User: The target is a lipoyl domain-containing protein from Streptomyces pristinaespiralis: MAQTTVVTAARPGWVEDGQWDEFQLFVHLSVGAGDRVWKNQPLFDLETVKVRFEVPSPVEGKVLGVYVDDGARVGPNAPIMKIAF

The starting nanobody is: QVQLVETGGGLVQPGGSLKLSCAASGSTSGILYRGWYRQAPGKQRELVATMFFNGVTNSEDSVKGRFTISRDNAKNTVYLQMNSLKPEDTAVYYCNADALGEGLQEYWGQGTQVTVSS

In silico complex, binder last:
């Protein structure tokens, strides 16, 4: 039985809460619609002016699709993709 | 801000067909995702078929080849064509949407009953 989850451009633990809202982010997708993913598998990178880091999958499942194009500029906490698990 | 209304459910014999519709109204320009889910009595709701704003679709293995999701953007409507129906397809079918507003918001229809029985 499939549940779904949305993976967002969430604040990483090393960024102070108040600073995340000021970031401009670029998304670099590592997976796309139809791909099966493992828990903790890198799904996409977020790039700021200072750093680039990976966002891992919270689940083992199947990527149903993406809400943004590869390379898109997104805001903090923007939805990036939906996974069925 | 988004209203979803399912229609097209009913009673059908095994081997038959139904076409479900899910019309969206309200603030529909932000819709990025439409899904069909179903829930049989006493069971968890399960995903059936999905469509993203860019036309990408998915179907669950149990319905692949039998059910087809499609859309009519002019009518803000998605469809589920259900062929070769089996008793195990009996469930309430719900449509669902994700729409951008202040963040991503999830919307559900009221559901439509599909009963496959001799």
């Amino acid at each position: 039985m499939a549940q779904t989850t949305v993976v967002t451009a969430a604040r990483p633990g090393w960024v102070e809460d108040g600073q995340w809202d000021e970031f401009q982010l670029f998304v670099h997708l590592s997976v796309g619609a139809g791909d099966r993913v493992w828990k903790n598998q890198p799904l996409f990178d977020l790039e700021t002016v200072k750093v680039r880091f990976e966002v891992p999958s919270p689940v083992e499942g199947k990527v149903l699709g993406v809400y943004v194009d590869d390379g898109a500029r997104v805001g903090p906490n923007a939805p990036i993709m939906k996974i069925a698990f | 801000q988004v209203q979803l209304v399912e229609t097209g459910g009913g009673l059908v014999q095994p081997g038959g067909s139904l076409k479900l519709s899910c019309a969206a109204s309200g603030s529909t320009s932000g819709i990025l995702y439409r899904g069909w889910y179903r829930q049989a009595p006493g069971k968890q709701r399960e995903l059936v078929a999905t469509m993203f704003f860019n036309g990408v679709t998915n179907s669950e293995d149990s319905v692949k080849g039998r059910f087809t999701i499609s859309r009519d953007n002019a009518k803000n409507t998605v469809y589920l064509q259900m062929n070769s129906l089996k008793p195990e397809d009996t469930a309430v079918y719900y449509c669902n949407a994700d729409a951008l507003g202040e963040g991503l918001q999830e919307y559900w229809g009221q559901g439509t009953q599909v009963t496959v029985s001799s």

Where do they meet?

Advisor: The site spans the target's strand residues Val6, Leu64 to Val66 and Lys82, and its loop residues Tyr67 and Pro79. All structures and effects on binding here come from computation, not experiment. Mutations are in the nanobody, numbered sequentially rather than by an antibody scheme. Each mutant is compared with the template, the best design so far.

User: What does phenylalanine in place of Tyr33 do?

Advisor: It is predicted to impair binding severely. Tyr33, in CDR1, rests against the target's Lys82. Only a hydroxyl is removed, yet no reliable complex emerges, and that contact doesn't explain why.

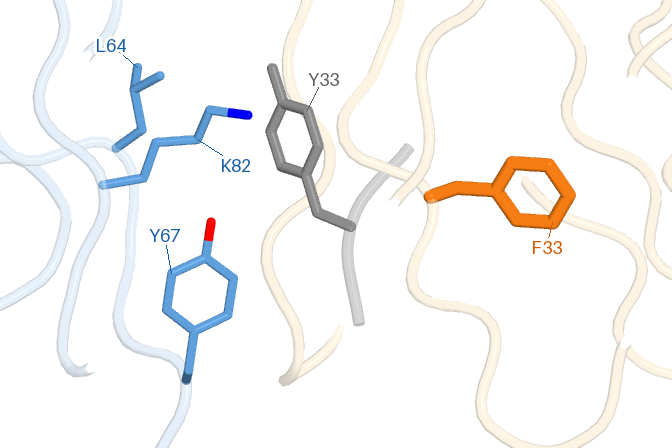
Phenylalanine replacing Tyr33 near target Leu64, Tyr67 and Lys82, with the old side chain gray, the new orange and target residues blue. The close-ups each come from a single predicted structure, whose polar contacts are dashed; the discussion ignores those that don't recur across predictions.

User: And aspartate in place of Leu104?

Advisor: The mutant is predicted to bind far worse, with no dependable placement. This CDR3 leucine lies against target Val6, Tyr67 and Pro79, a largely nonpolar patch that probably accommodates a charge poorly.

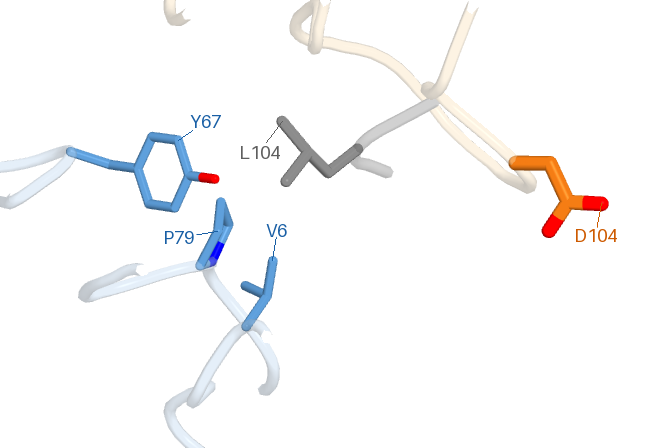
Aspartate replacing Leu104 near target Val6, Tyr67 and Pro79.

User: What about asparagine in place of Tyr33 and serine in place of Phe52?

Advisor: The pair underperforms in silico. Phe52, in CDR2, covers target Leu64 through Tyr67 and Lys82, whereas serine only grazes Val66. The nanobody shifts: Asn33 meets target Tyr67, and Asn58 loses its hold on target Leu64. New polar links to target Asp69 and Lys62 apparently don't compensate.

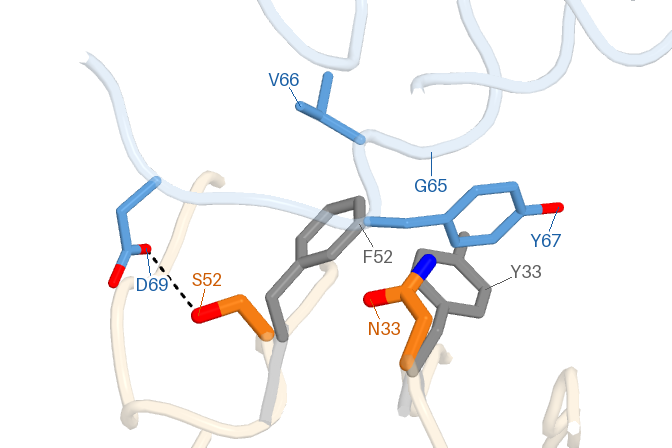
Asparagine at 33 and serine at 52 near target Gly65, Val66, Tyr67 and Asp69.

User: Alanine in place of Ser59?

Advisor: Predicted binding is essentially unchanged, and the template stays. This CDR2 serine only brushes target Lys62 and alanine makes no lasting contact, so little seems at stake.

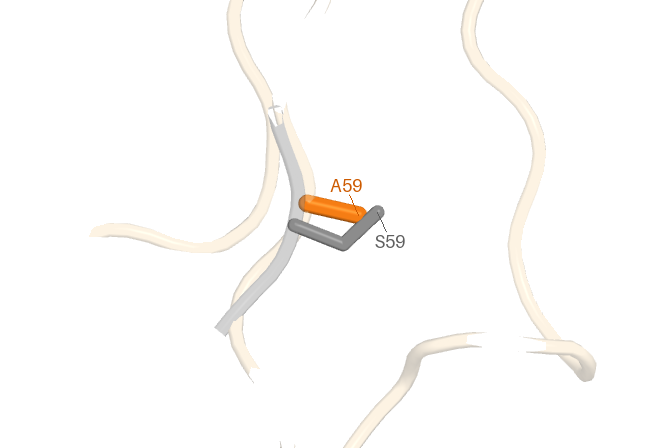
Alanine replacing Ser59, with no target residue close enough to draw.

User: How about methionine in place of Asn58 and leucine in place of Asp98?

Advisor: They come out far behind in the prediction, with no trustworthy complex. Asn58 in CDR2 hydrogen-bonds to the backbone of target Leu64, while Asp98 in CDR3 hydrogen-bonds to target Tyr67 and forms a salt bridge with Lys82. Nonpolar replacements cannot reproduce those bonds, though either mutation could be responsible.

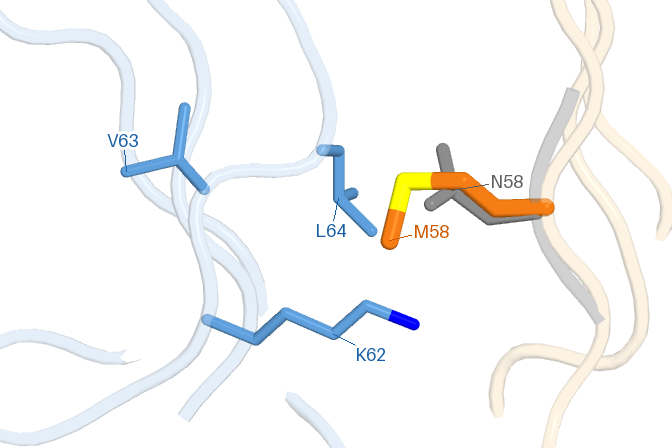
Methionine replacing Asn58 near target Lys62, Val63 and Leu64.

User: Glycine in place of Leu32, with isoleucine in place of Tyr33?

Advisor: This is a much poorer predicted binder, and its position is uncertain. The original CDR1 residues lean on target Tyr67 and Lys82, respectively. Removing one side chain and reshaping the other may undermine both contacts.

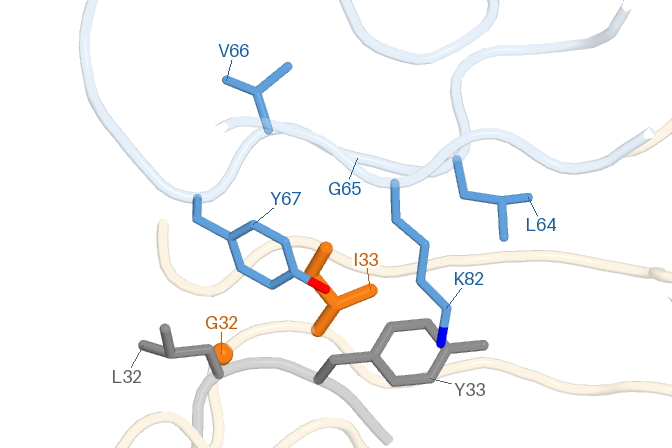
Glycine at 32 and isoleucine at 33 near target Leu64, Tyr67 and Lys82.

User: What happens with threonine in place of Phe52?

Advisor: It underperforms badly in silico, leaving no credible binding arrangement. A small, polar side chain probably cannot replace the flat ring lying across the target's strand at Gly65.

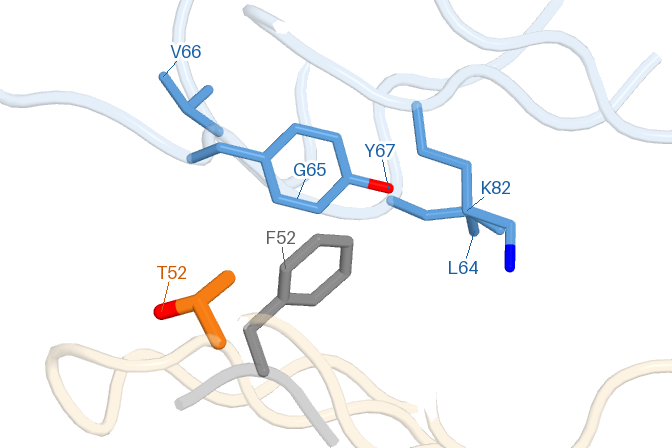
Threonine replacing Phe52 near target Leu64 to Tyr67 and Lys82.

User: And aspartate in place of Tyr33, with threonine in place of Val56?

Advisor: Together they are predicted to improve binding greatly, and this mutant becomes the template. Asp33 keeps the contact with target Lys82, adds a salt bridge to it and hydrogen-bonds to target Tyr67. Leu32 also reaches target Pro79, although Phe52 loses target Val66, and Phe53 and Asp98 lose their links to Tyr67. CDR2's Thr56, like valine, only skims target Ala33 and Leu64. The new charge pair is a plausible cause, but neither mutation is isolated.

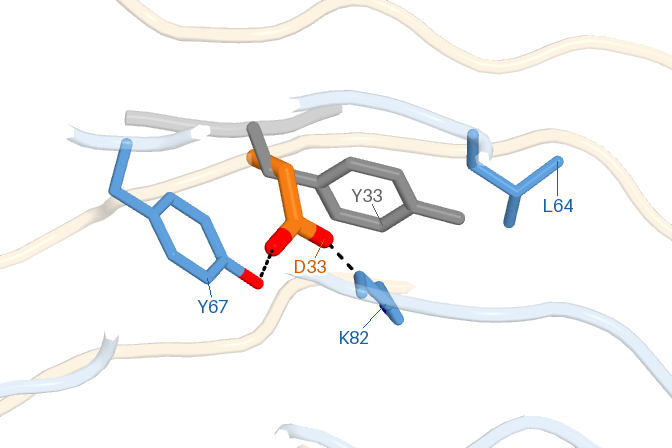
Aspartate replacing Tyr33 near target Leu64, Tyr67 and Lys82.

User: Glutamate in place of Asp33?

Advisor: Glutamate is predicted to bind much worse. The salt bridge and hydrogen bond survive, but the snug fit against target Tyr67 and Lys82 goes. Phe53 regains Tyr67, while Leu32 and Leu47 lose target Pro79 and Leu64. The extra carbon seems to disturb the fit despite the matching charge.

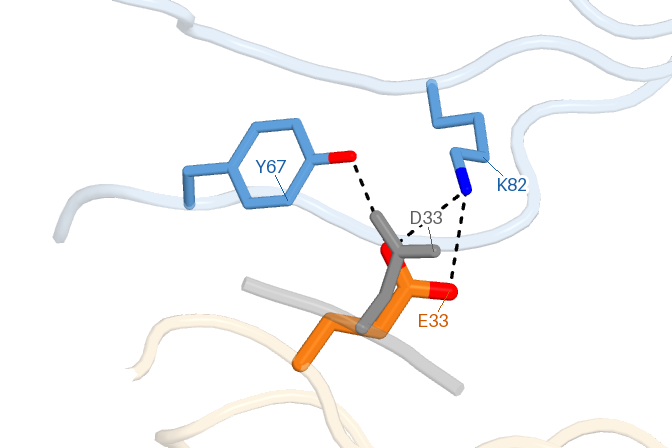
Glutamate replacing Asp33 near target Tyr67 and Lys82.

User: What about leucine in place of Phe52 and proline in place of Ser59?

Advisor: The mutant comes out well behind in the prediction, without a convincing complex. Leucine lacks the flat face that meets target Leu64, Gly65, Tyr67 and Lys82. Ser59 has no lasting target contact, but proline could distort its backbone.

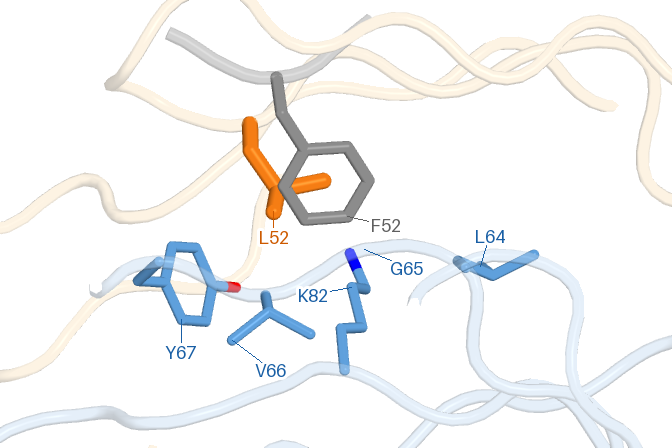
Leucine replacing Phe52 near target Leu64 to Tyr67 and Lys82.

User: Tryptophan in place of Phe52?

Advisor: It is a far poorer predicted binder and cannot be placed reliably. Being aromatic is evidently not enough; the larger ring may not fit between target Leu64 and Tyr67.

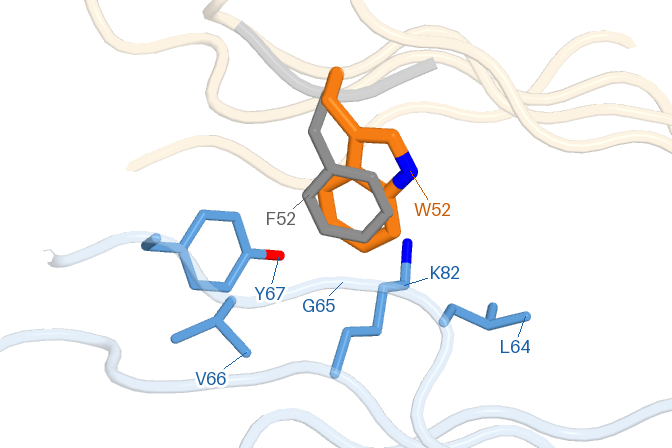
Tryptophan replacing Phe52 near target Leu64 to Tyr67 and Lys82.

User: And lysine in place of Asp33, together with tryptophan in place of Phe52?

Advisor: That is also predicted to impair binding sharply, with no dependable complex. Lysine swaps the salt bridge to target Lys82 for potential repulsion, but tryptophan alone already fares badly, so lysine's share is unknown.

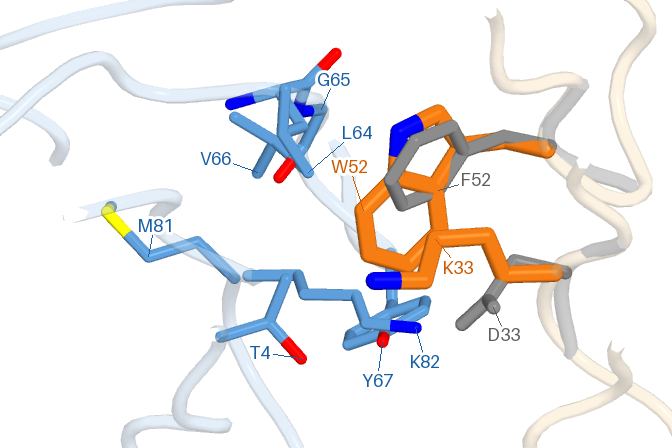
Lysine at 33 and tryptophan at 52 near target Leu64, Tyr67 and Lys82.

User: Isoleucine in place of Leu32, with glutamate in place of Asp33?

Advisor: These underperform heavily in silico, leaving the arrangement unresolved. Isoleucine branches differently and may disturb leucine's contacts with target Tyr67 and Pro79, but glutamate alone could account for the drop.

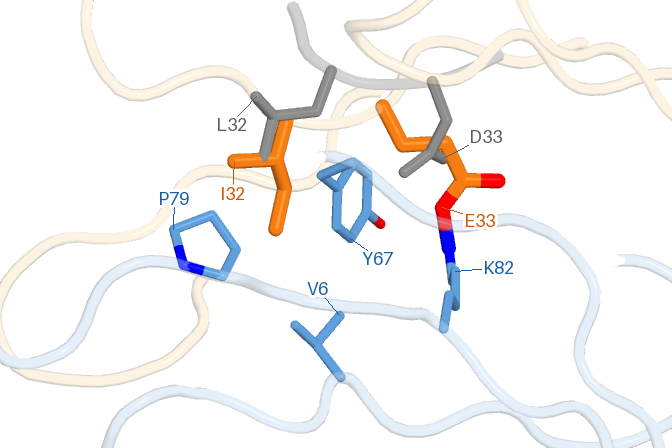
Isoleucine at 32 and glutamate at 33 near target Val6, Tyr67, Pro79 and Lys82.

User: Serine in place of Thr56?

Advisor: Serine is predicted to bind worse. Threonine's light touch on target Ala33 and Leu64 disappears, suggesting that its methyl group contributes even at the rim.

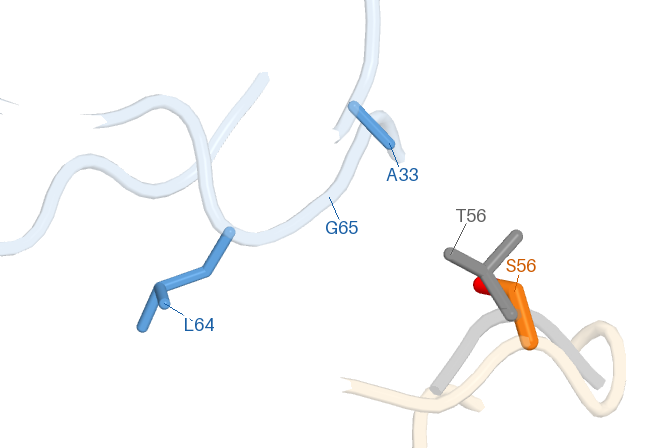
Serine replacing Thr56 near target Ala33, Leu64 and Gly65.

User: What about glycine in place of Asp33, phenylalanine in place of Asn54 and aspartate in place of Asn58?

Advisor: The trio comes out far behind in the prediction, with no credible complex. Glycine removes the salt bridge to target Lys82. The two CDR2 asparagines hydrogen-bond to the target's backbone at Val66 and Leu64, and neither new side chain can donate such a bond. Any of these losses could matter.

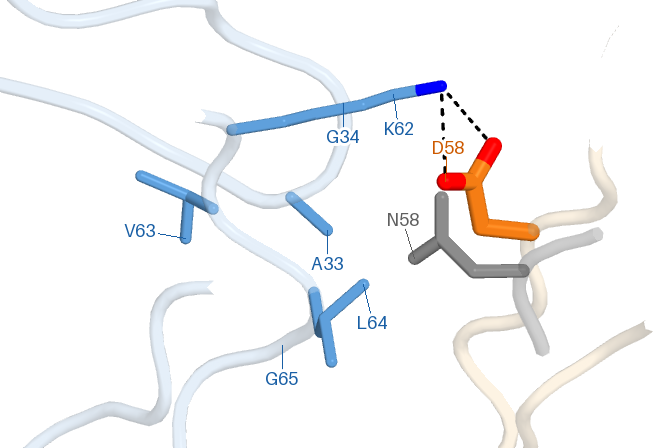
Aspartate replacing Asn58 near target Ala33, Lys62 and Leu64.

User: Alanine in place of Asp33 and glycine in place of Leu100?

Advisor: This is a poorer predicted binder. Ala33 loses the polar bonds and only brushes target Tyr67. Gly100 in CDR3 hardly reaches target Pro79, which Leu32 also leaves. Framework Tyr37 gains hydrogen bonds to target Thr4 and Lys82, apparently too little to compensate.

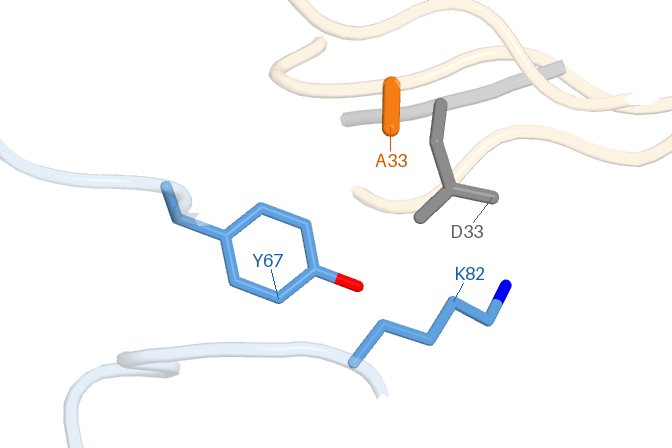
Alanine replacing Asp33 near target Tyr67 and Lys82.

User: Glutamate in place of Asp98?

Advisor: It outperforms the template in silico and replaces it. Glu98 keeps the salt bridge to target Lys82 and now also nestles against Lys82 and Val6, while Leu104 gains contact with target Pro79. Here the extra carbon seems to provide useful reach.

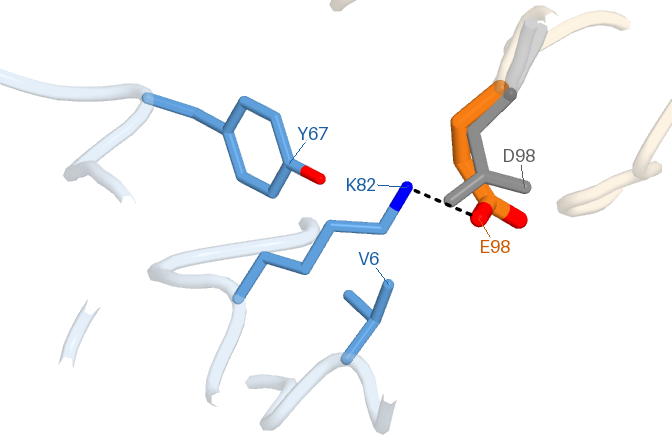
Glutamate replacing Asp98 near target Val6, Tyr67 and Lys82.

User: How about serine in place of Gly30, phenylalanine in place of Asp33 and glutamate in place of Gln105?

Advisor: The combination is predicted to improve binding and becomes the template. Phe33 gives up aspartate's polar bonds but rests against target Lys82. The nanobody shifts, bringing Phe52 onto target Val66, Phe53 onto Tyr67 and Glu46 onto Met1, while Leu32 and Leu47 lose contacts. Positions 30 in CDR1 and 105 in CDR3 make no lasting target contact before or after. No mutation can be credited alone, and since Phe33 fares badly in the starting design, its effect seems to depend on context.

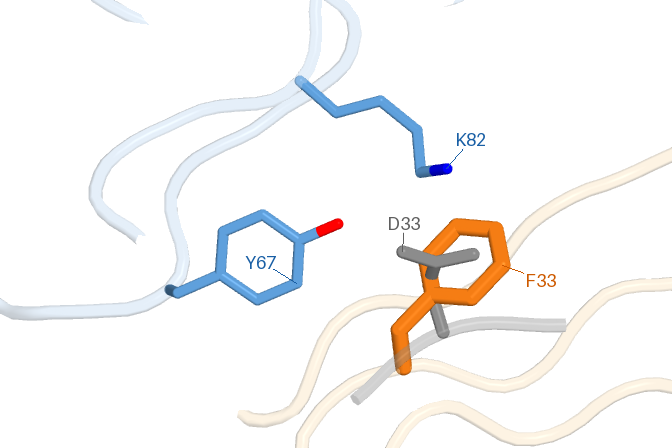
Phenylalanine replacing Asp33 near target Tyr67 and Lys82.

User: And tyrosine in place of Phe33, with threonine in place of Asn58?

Advisor: The prediction is about level, so the template stays. Either ring contacts target Lys82. Thr58 still lies against target Leu64 without asparagine's backbone hydrogen bond, so that bond appears dispensable here, unless the two mutations offset each other.

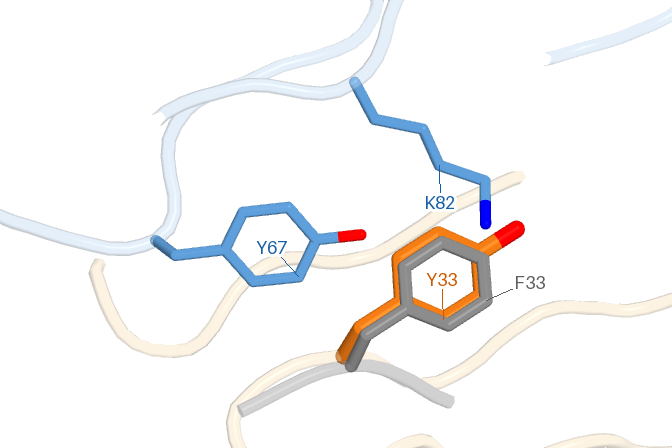
Tyrosine replacing Phe33 near target Tyr67 and Lys82.

User: Which design is best overall?

Advisor: The one carrying Ser30, Phe33, Thr56, Glu98 and Glu105. It is predicted to bind far better than the start, with a confidently modelled interface.

Its sequence is: QVQLVETGGGLVQPGGSLKLSCAASGSTSSILFRGWYRQAPGKQRELVATMFFNGTTNSEDSVKGRFTISRDNAKNTVYLQMNSLKPEDTAVYYCNAEALGEGLEEYWGQGTQVTVSS

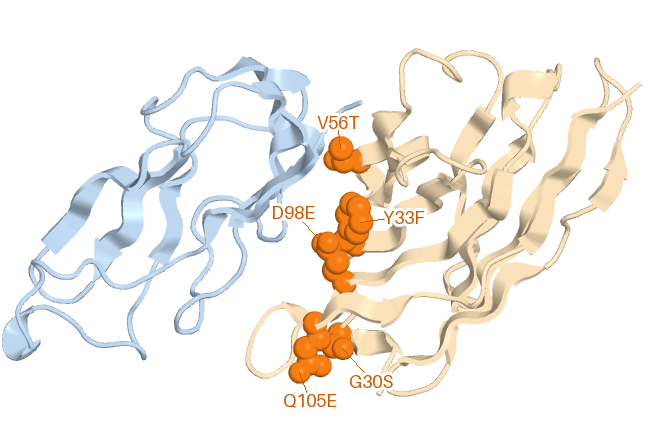
The final complex, with the target pale blue, the nanobody pale orange and side chains that differ from the start as orange spheres.

User: What does this target want from a binder?

Advisor: The predictions favor nonpolar cover around target Tyr67 and an acidic partner for target Lys82. On the nanobody, that means phenylalanine at 52 across the target's Leu64 to Tyr67 stretch, leucine at 104 on its Val6, Tyr67 and Pro79, and glutamate at 98 reaching its Lys82. Leu32, Phe53 and Leu100 complete the cover, though none is tested alone.

Position 33 suits aspartate or an aromatic ring, depending on the rest of the nanobody. At the rim, threonine is favored over serine at 56, and asparagine or threonine at 58 can sit against target Leu64. The predictions argue against smaller or bulkier residues at 52, aspartate at 104 and glutamate at 33, where even an intact salt bridge seems unable to offset a poorer fit.